The target is a Sel1 repeat family protein from Bacteroidota: MTLDQFNQSLTQAQPPADVHPVLQALWYDANGNWAHAHEIAQSQEGNQPYDHLHAYLHRKEGDRFNANYWYRRAGATFFNGSLDEEWKQLVQNYCRG

The starting binder is an antibody Fv, a pair of heavy-chain and light-chain variable domains: VH: EVKLQESGPGLVAPSQSLSITCTVSGFSLTKYPVNWVRQPPGKGLEWLGMIYRGGGTYYNSALKSRLSISKDNSKSQVFLKMNSLQTDDTARYYCARDELINGRRYIAYWGQGTSVTVSS VL: DIELTQSPASLAVSLGQRATISCRASKSDDLMIFSLLFWYQQKPGQPPKLLIYLTSNRASGVPDRFWGSGSGTDFTLNIHPVEEEDAATYYCQHQFLEISTFGAGTKLEIK

Modelled complex:
């Protein structure tokens, strides 16, 4: 799935079914459904992509303590940029490979 | 029943600061974000910013340097502060809670708003 | 940065006729999610009410005479047939992640 196809999917009733679950979570996040995105992040704690998503979601809500915990678990540094910059980076990781 | 009630000063002099309190009931601020929106007399809606359940704040970029949103979860209160008021900041100020429609966030529950006039 | 330009600023429409309200989104970068567009109705003395979400989906209880459409950066709200109770101001709104933007509004009057 290309980035353009994913962006076009944001107005559909459901996320794309045949993509990585982290990309599905980013679909929910873009639509303002933080709770569902967070459920996906929690579904595989210890899996690096899910832990990075988990960190991003806590940074987004303002829970800096938990965000820092999950960035460390993911082996990533605390993101230094806007939320839309991090969202775009995470989406691109699963659209082009 | 979800309710939001704004309370503000009514009249403020130019160059002073505005403080508005939104008191909420029927839901927890630990579970729902709250938005601030204003409407100048006879004009359109302007989104000011929002505060997330965990306390993260986000602002209209044109106004960001003058705005501060905070909350006290235990008192069920959200606060808007705006500095350096000018006469064109005269407006009705609303707080409003998000809701989901088919998994998509929109601004659903609005207070009645509080009028603020900026005049010397 | 998304800016929304609504037109016209006001219009007067006879009962039973069609009202068409336009909203144009500015293009500021490669983030091409303009279709995350909402329409709100605000009647005098009331807070805004959701009519349309995600360009073309009607909110619960909204009559079929309201419909939205759009492609690229150009979006419309249509009302046909216009009824007396439709006298209101209509706002488009774009919301992506945490940031929201409203259009300036279009006032609909019944003549």
């Amino acid at each position: 799935m290309t980035l353009d196809q994913f962006n076009q999917s944001l107005t559909q009733a459901q996320p794309p079914a045949d993509v990585h679950p982290v990309l599905q979570a980013l679909w929910y996040d873009a639509n303002g459904n933080w709770a569902h995105a967070h459920e996906i992040a929690q579904s595989q704690e210890g899996n690096q992509p899910y832990d990075h998503l988990h960190a991003y979601l806590h940074r987004k809500e303002g829970d800096r303590f938990n965000a820092n915990y999950w960035y460390r678990r993911a082996g990533a540094t605390f993101f230094n940029g806007s939320l839309d910059e991090e969202w775009k980076q995470l989406v691109q990781n699963y659209c082009r490979g | 029943e979800v309710k939001l009630q704004e309370s503000g000063p009514g009249l403020v002099a130019p160059s002073q600061s505005l403080s508005i309190t939104c008191t909420v009931s029927g839901f927890s601020l630990t579970k729902y974000p709250v938005n601030w929106v204003r409407q100048p007399p006879g004009k359109g809606l302007e989104w000011l910013g929002m505060i997330y359940r965990g306390g993260g704040t986000y602002y209209n970029s044109a106004l960001k340097s003058r705005l501060s949103i905070s909350k006290d979860n235990s008192k069920s209160q959200v606060f808007l502060k705006m500095n350096s008021l000018q006469t064109d900041d005269t407006a009705r100020y609303y707080c409003a809670r998000d809701e989901l429609i088919n998994g998509r966030r929109y601004i659903a529950y609005w207070g009645q708003g509080t009028s603020v006039t900026v005049s010397s | 940065d998304i800016e929304l330009t609504q037109s016209p600023a006001s219009l007067a429409v006879s009962l039973g006729q069609r009202a068409t309200i336009s909203c144009r989104a500015s293009k500021s970068d490669d983030l091409m999610i303009f279709s995350l567009l909402f329409w709100y109705q605000q009647k005098p003395g009331q807070p805004p009410k959701l009519l349309i979400y995600l360009t073309s989906n009607r909110a619960s209880g909204v009559p079929d005479r309201f419909w939205g459409s759009g492609s690229g950066t150009d979006f419309t709200l249509n009302i046909h047939p216009v009824e007396e109770e439709d006298a209101a101001t209509y706002y488009c709104q774009h919301q992506f992640l945490e940031i929201s933007t409203f259009g300036a509004g279009t006032k609909l009057e019944i003549k």

The site is mostly helical, covering target L3 to A13, W27 to W34, Y56 to D63 and L83 to Q92. At the start, heavy-chain CDR-H2 lies against target K60 and E61, and CDR-H3 around target N31. Light-chain CDR-L1 meets target N7 and L10, while CDR-L3 reaches target A30 and W87. Numbering runs sequentially along each chain.

Every structure and outcome here is a computational prediction, with no measurement behind it. Each step edits the best design so far, called the incumbent.

## Step 1: CDR-H2 and CDR-L2

Heavy-chain R53 packs on target W34, heavy-chain Y58 hydrogen-bonds to the target K60 backbone and touches L83, and light-chain L54 grazes target L10, T11 and N31. How does a variant with heavy-chain R53K and Y58F plus light-chain L54R fare?

Far worse, by prediction. It has no reliable placement on the target, so the contacts cannot single out a cause.

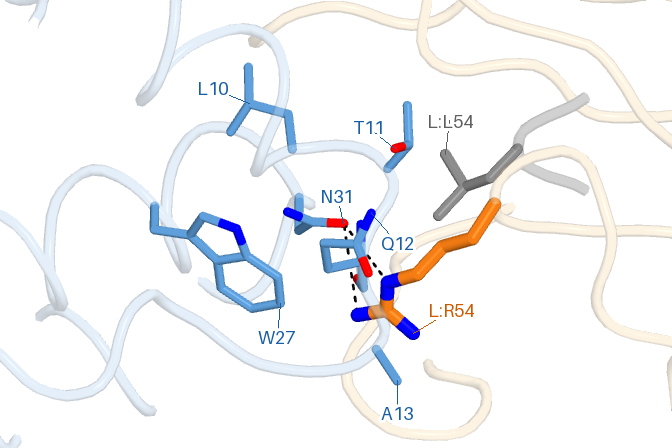
Light-chain L54R near target L10, T11 and N31, with the old side chain gray, the new one orange and target residues blue. Here and below, any dashes link polar atoms that lie close in one sampled model; only those that persist from model to model count as bonds in the text.

## Step 2: Heavy-chain 104

Heavy-chain R104 packs on target W27 and N31, and hydrogen-bonds to N31 and the Q12 backbone. Is R104I a predicted upgrade?

More of a sidegrade, so the incumbent stays. Isoleucine keeps the packing without the hydrogen bonds, suggesting that covering this surface matters more than bonding to it.

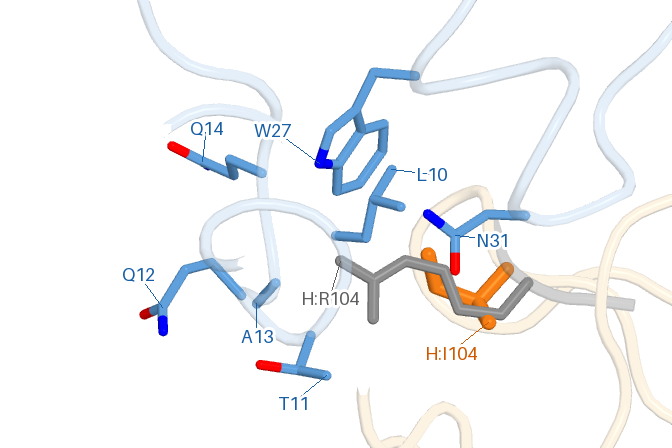
Heavy-chain R104I beside target Q12, W27 and N31.

## Step 3: Light-chain 32 and 96

Light-chain M32 has no lasting target contact, while F96 rests on target A30 and W87. Gain, loss or no change from M32L with F96K?

A large predicted loss, with no dependable binding pose. Putting a charge against a nonpolar patch is a plausible cause, though the edits are not separated.

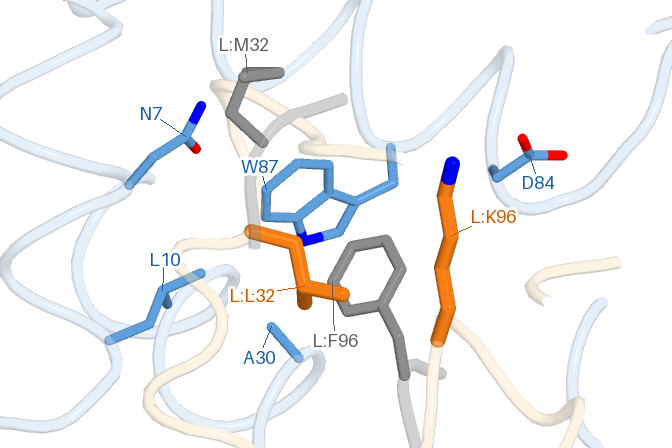
Light-chain F96K and M32L laid onto the earlier design's pose, near target N7, L10, A30 and W87.

## Step 4: CDR-H1, CDR-H2 and CDR-L1

Heavy-chain P33 makes no regular contact, heavy-chain G54 shares a backbone hydrogen bond with target E61, and light-chain S35 brushes target T11. Do heavy-chain P33V and G54R plus light-chain S35P help or harm?

They help predicted binding, and all three carry forward. Heavy-chain R54 keeps the backbone bond, packs on target E61 and D63, and forms a salt bridge with D63. Heavy-chain Y58 also gains packing on target K60, while the new valine and proline add no contacts. Arginine suits this acidic patch, but the credit belongs to the trio.

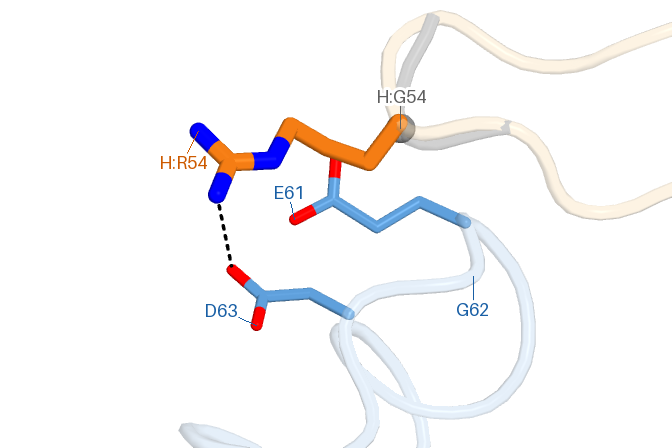
Heavy-chain G54R beside target E61, G62 and D63.

## Step 5: Heavy-chain 53

Heavy-chain R53 leans on target W34. How does R53P compare with the incumbent?

It fares better in the model and takes over. Proline has no persistent target contact, and neighboring heavy-chain R54 loses its backbone bond to target E61. The contacts don't explain the gain, though proline may stiffen the loop in a useful shape.

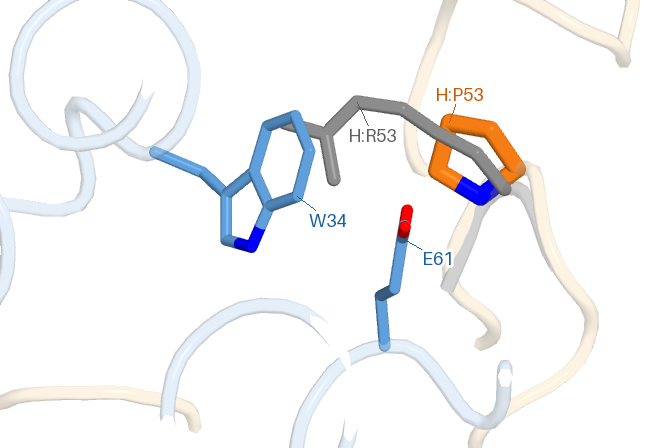
Heavy-chain R53P near target W34 and E61.

## Step 6: CDR-H3 and CDR-L1

Heavy-chain I101 makes no steady contact, light-chain M32 now grazes target N7, and light-chain L36 packs on target L10 and T11. Is heavy-chain I101V with light-chain M32L and L36M an upgrade?

No, a large predicted downgrade. The valine stays off the target, light-chain L32 brushes target N7 and L10, and light-chain M36 trades target T11 for N31. Light-chain E98 no longer sits near the like charge of target D29, but any relief is apparently outweighed.

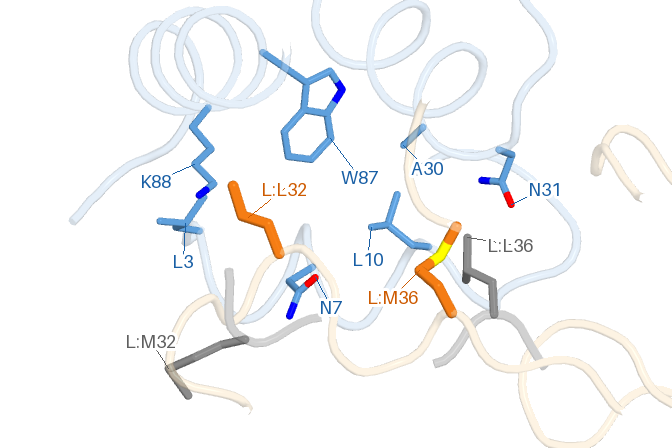
Light-chain L36M and M32L near target N7, L10 and N31.

## Step 7: Heavy-chain 101 and light-chain 36

Heavy-chain I101 is off the interface, and light-chain L36 covers target L10 and T11. Gain, loss or no change from I101V and L36M alone?

A large computed loss, so the previous setback does not require light-chain M32L. The methionine again packs on target L10 and N31, and its long, flexible side chain may fit less snugly than leucine.

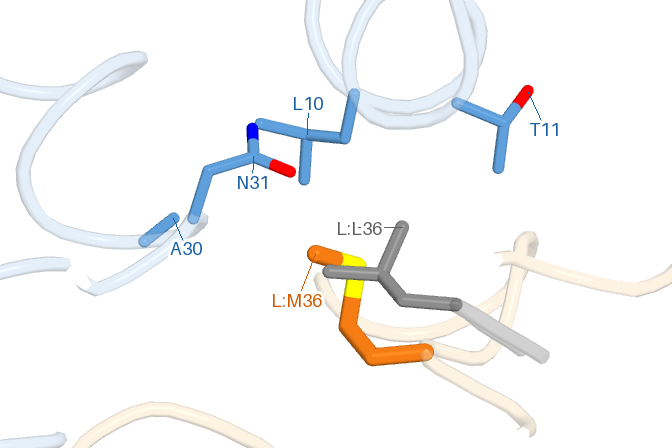
Light-chain L36M with target L10, T11, A30 and N31.

## Step 8: CDR-H3 and light-chain 31

Heavy-chain L100 packs on target N33, and heavy-chain R105 pairs backbones with target N31 and touches G32. Light-chain L31 bonds through its backbone to target N7 and packs on K88. Do heavy-chain L100A and R105I plus light-chain L31F help or harm?

They harm predicted binding severely, leaving no trustworthy pose. Disturbing CDR-H3's hold on target N31 to N33 is one possible reason.

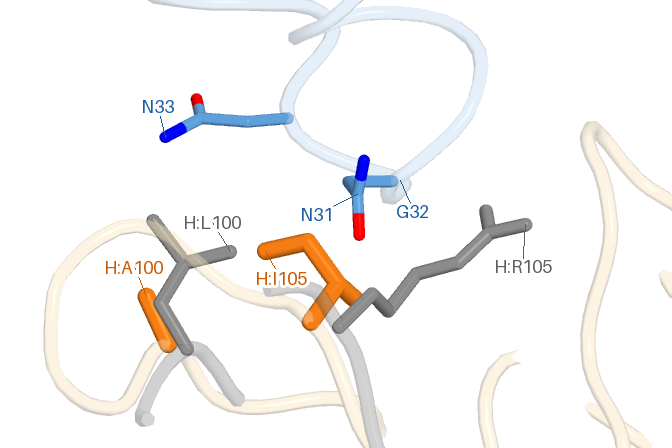
Heavy-chain R105I and L100A beside target N31, G32 and N33.

## Step 9: Heavy-chain 101

Heavy-chain I101 has no stable contact with the target. How does I101V fare by itself?

Worse, the model says. Valine makes no contact either, so the cost may lie in how the loop is supported. The drop is smaller than in step 7, implying that light-chain L36M added to that loss.

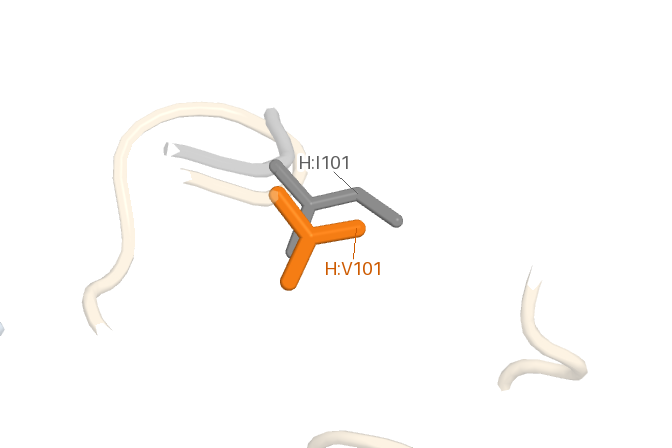
Heavy-chain I101V, with no target residue close enough to draw.

## Step 10: Light-chain 98

Light-chain E98 forms a salt bridge with target K60 but sits near the like charge of target D29. Is E98H an upgrade?

No, a predicted downgrade. Histidine packs on target L83 and gives up both charge interactions. The bridge seems to be worth more than the repulsion costs.

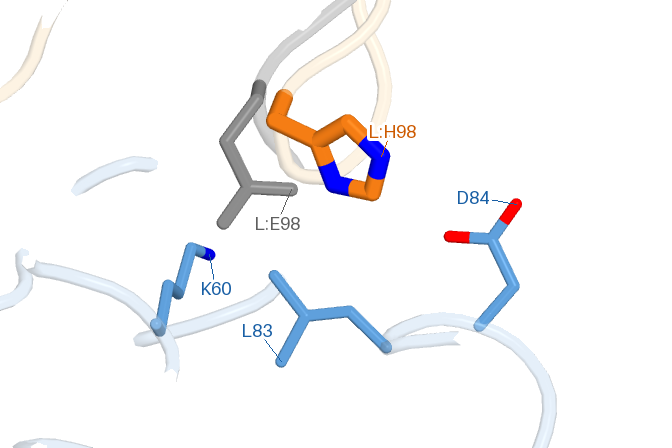
Light-chain E98H near target K60, L83 and D84.

## Step 11: Light-chain 54 and 97

Light-chain L54 skims target T11. Light-chain L97 packs on target D29, A30, D84 and W87 and shares a backbone bond with A30. Gain, loss or no change from L54I with L97V?

A large loss in predicted binding. The isoleucine packs on target T11, and light-chain E98 touches target L83 and no longer crowds D29. The valine, however, only grazes its surroundings and lacks the backbone bond. It is probably too short for this pocket, though it is not tested alone.

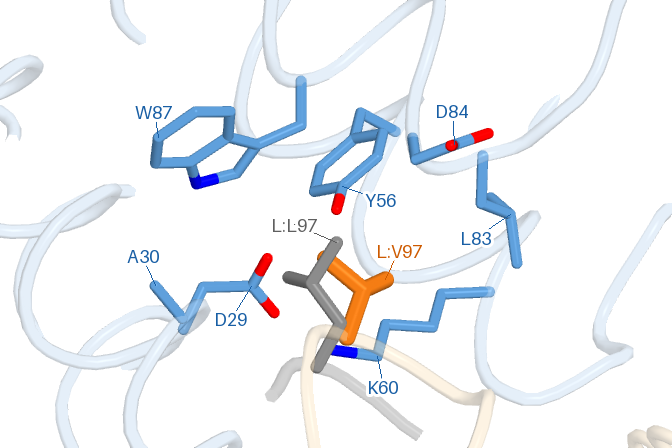
Light-chain L97V among target D29, A30, D84 and W87.

## Step 12: Heavy-chain 58 and light-chain 31

Heavy-chain Y58 packs on target K60 and L83 and hydrogen-bonds to the K60 backbone. Light-chain L31 contacts target N7 and K88. Do Y58F and L31F help or harm?

They help, by prediction, and both join the incumbent. Heavy-chain F58 keeps the packing without the hydrogen bond. Light-chain F31 gives up the bond to target N7 and spreads over L3, W87 and K88, a surface well suited to a flat, nonpolar ring. Heavy-chain R105 also gains a bond to the target G32 backbone. Both edits appeared in losing combinations earlier, so a group's outcome is a poor guide to each member.

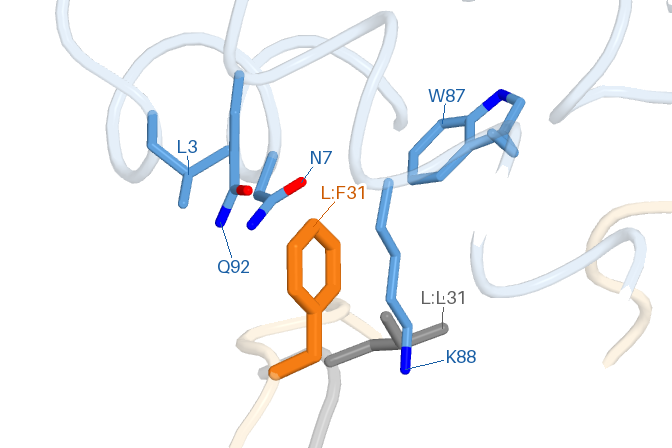
Light-chain L31F near target L3, N7, W87 and K88.

## Step 13: CDR-H2, CDR-L1 and CDR-L3

Heavy-chain F58 rests on target K60 and L83, light-chain L36 on target L10 and T11, and light-chain F96 on target A30 and W87. How do F58Y, L36M and F96K fare together?

Far worse in the prediction. The tyrosine regains its hydrogen bond, the methionine swaps target T11 for N31, and the lysine leaves the nonpolar patch for a salt bridge with target D84. CDR-H3 loses bonds to target G32 and N33, and light-chain F34 loses target Q8. The new polar contacts apparently cannot make up the difference.

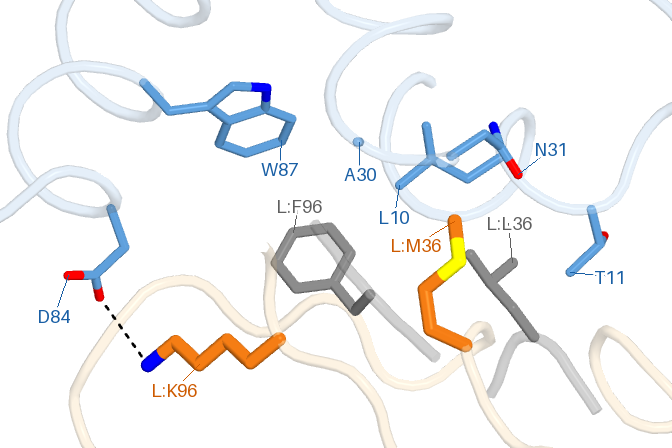
Light-chain L36M and F96K near target L10, N31, D84 and W87.

## Step 14: Light-chain 36

Light-chain L36 sits against target L10 and T11. Is L36V an upgrade?

It is a predicted sidegrade, and leucine stays. Valine packs on the same residues, so a smaller branched side chain appears sufficient.

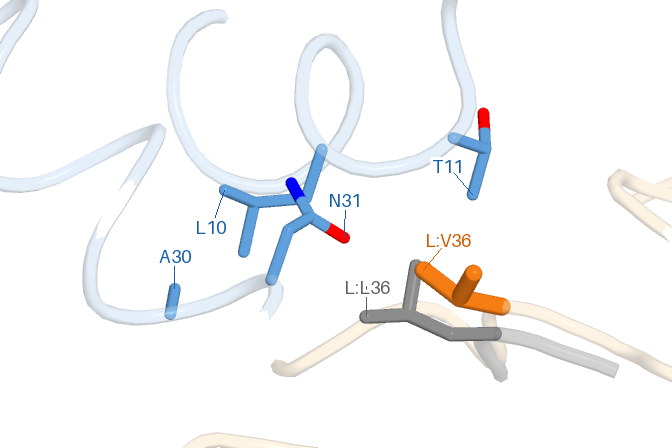
Light-chain L36V beside target L10 and T11.

## Step 15: Heavy-chain 58 and light-chain 36

Heavy-chain F58 covers target K60 and L83, and light-chain L36 covers target L10 and T11. Gain, loss or no change from F58Y with L36M?

A large modelled loss. The tyrosine bonds to the target K60 backbone but packs only on L83, and the methionine packs only on target N31. Light-chain P35 picks up target T11, but heavy-chain Y52 loses target W34, and CDR-H3 loses bonds to target L10 and G32. The pair seems to unsettle the wider interface.

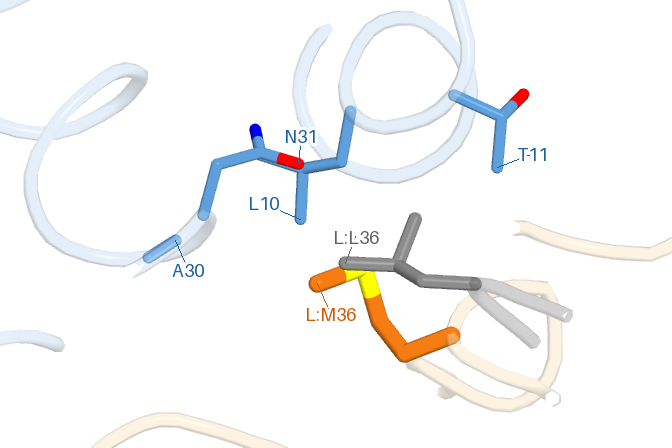
Light-chain L36M near target L10, T11 and N31.

## Step 16: Heavy-chain 31 and light-chain 36

Heavy-chain K31 has no consistent contact, while light-chain L36 touches target L10 and T11. Do K31S and L36M help or harm?

They harm predicted binding. The serine stays clear of the target, and the methionine holds only target L10. Though never tested alone, L36M gives up target T11 in every variant carrying it, which may be the shared weakness.

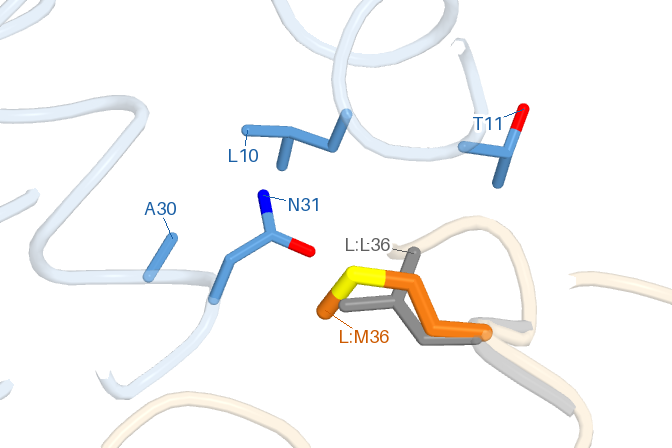
Light-chain L36M beside target L10, T11, A30 and N31.

## Step 17: Heavy-chain 105

Heavy-chain R105 pairs backbones with target N31, packs on G32 and hydrogen-bonds to the G32 backbone. How does R105I fare alone?

Far worse by computation, with no convincing pose. Isoleucine has no side-chain hydrogen-bond donor, and its branching near the backbone may disturb the pairing. This edit could by itself account for step 8.

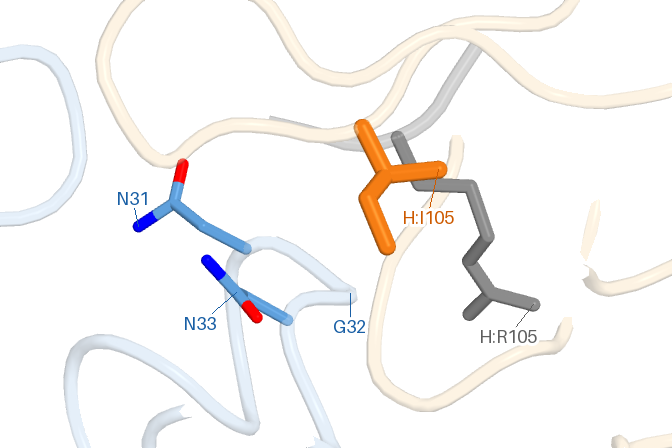
Heavy-chain R105I beside target N31, G32 and N33.

## What this target wants

The best design is the incumbent from step 12: VH: EVKLQESGPGLVAPSQSLSITCTVSGFSLTKYVVNWVRQPPGKGLEWLGMIYPRGGTFYNSALKSRLSISKDNSKSQVFLKMNSLQTDDTARYYCARDELINGRRYIAYWGQGTSVTVSS VL: DIELTQSPASLAVSLGQRATISCRASKSDDFMIFPLLFWYQQKPGQPPKLLIYLTSNRASGVPDRFWGSGSGTDFTLNIHPVEEEDAATYYCQHQFLEISTFGAGTKLEIK

It carries heavy-chain P33V, R53P, G54R and Y58F with light-chain L31F and S35P. It is predicted to be far better than the start, with a confidently modelled interface.

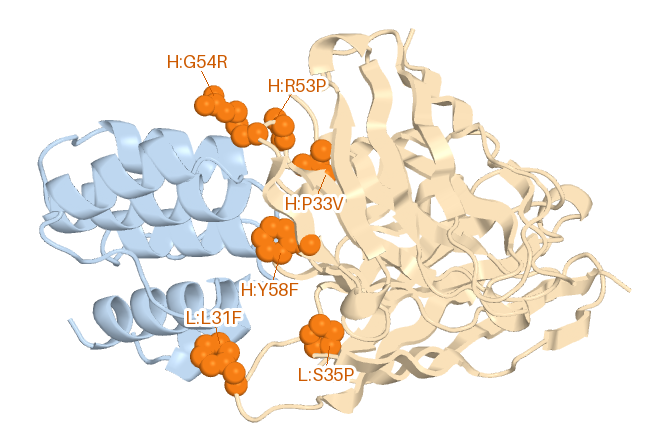
The final complex, target pale blue and binder pale orange, with side chains that differ from the start as orange spheres.

The predictions favor nonpolar cover around target W87, supplied by light-chain F31, F96 and L97, and a branched side chain, leucine or valine, at light-chain 36 against target L10 and T11. They favor complementary charges too: light-chain E98 opposite target K60 and, on evidence from a combined edit, heavy-chain R54 opposite target D63.

In heavy-chain CDR-H2, the favored arrangement has proline at 53, aromatic rings at 52 and 58 against target K60, and glycines at 55 and 56 bonding to the target E61 backbone. In CDR-H3, the predictions favor R105 against target N31 and G32, and I101 despite its lack of contact. Heavy-chain 104 appears mainly to need packing on target W27 and N31.

The edits to avoid on these predictions are heavy-chain R105I and I101V and light-chain E98H, each costly alone. Light-chain L36M, F96K and L97V are also suspect, though they were tried only alongside other edits.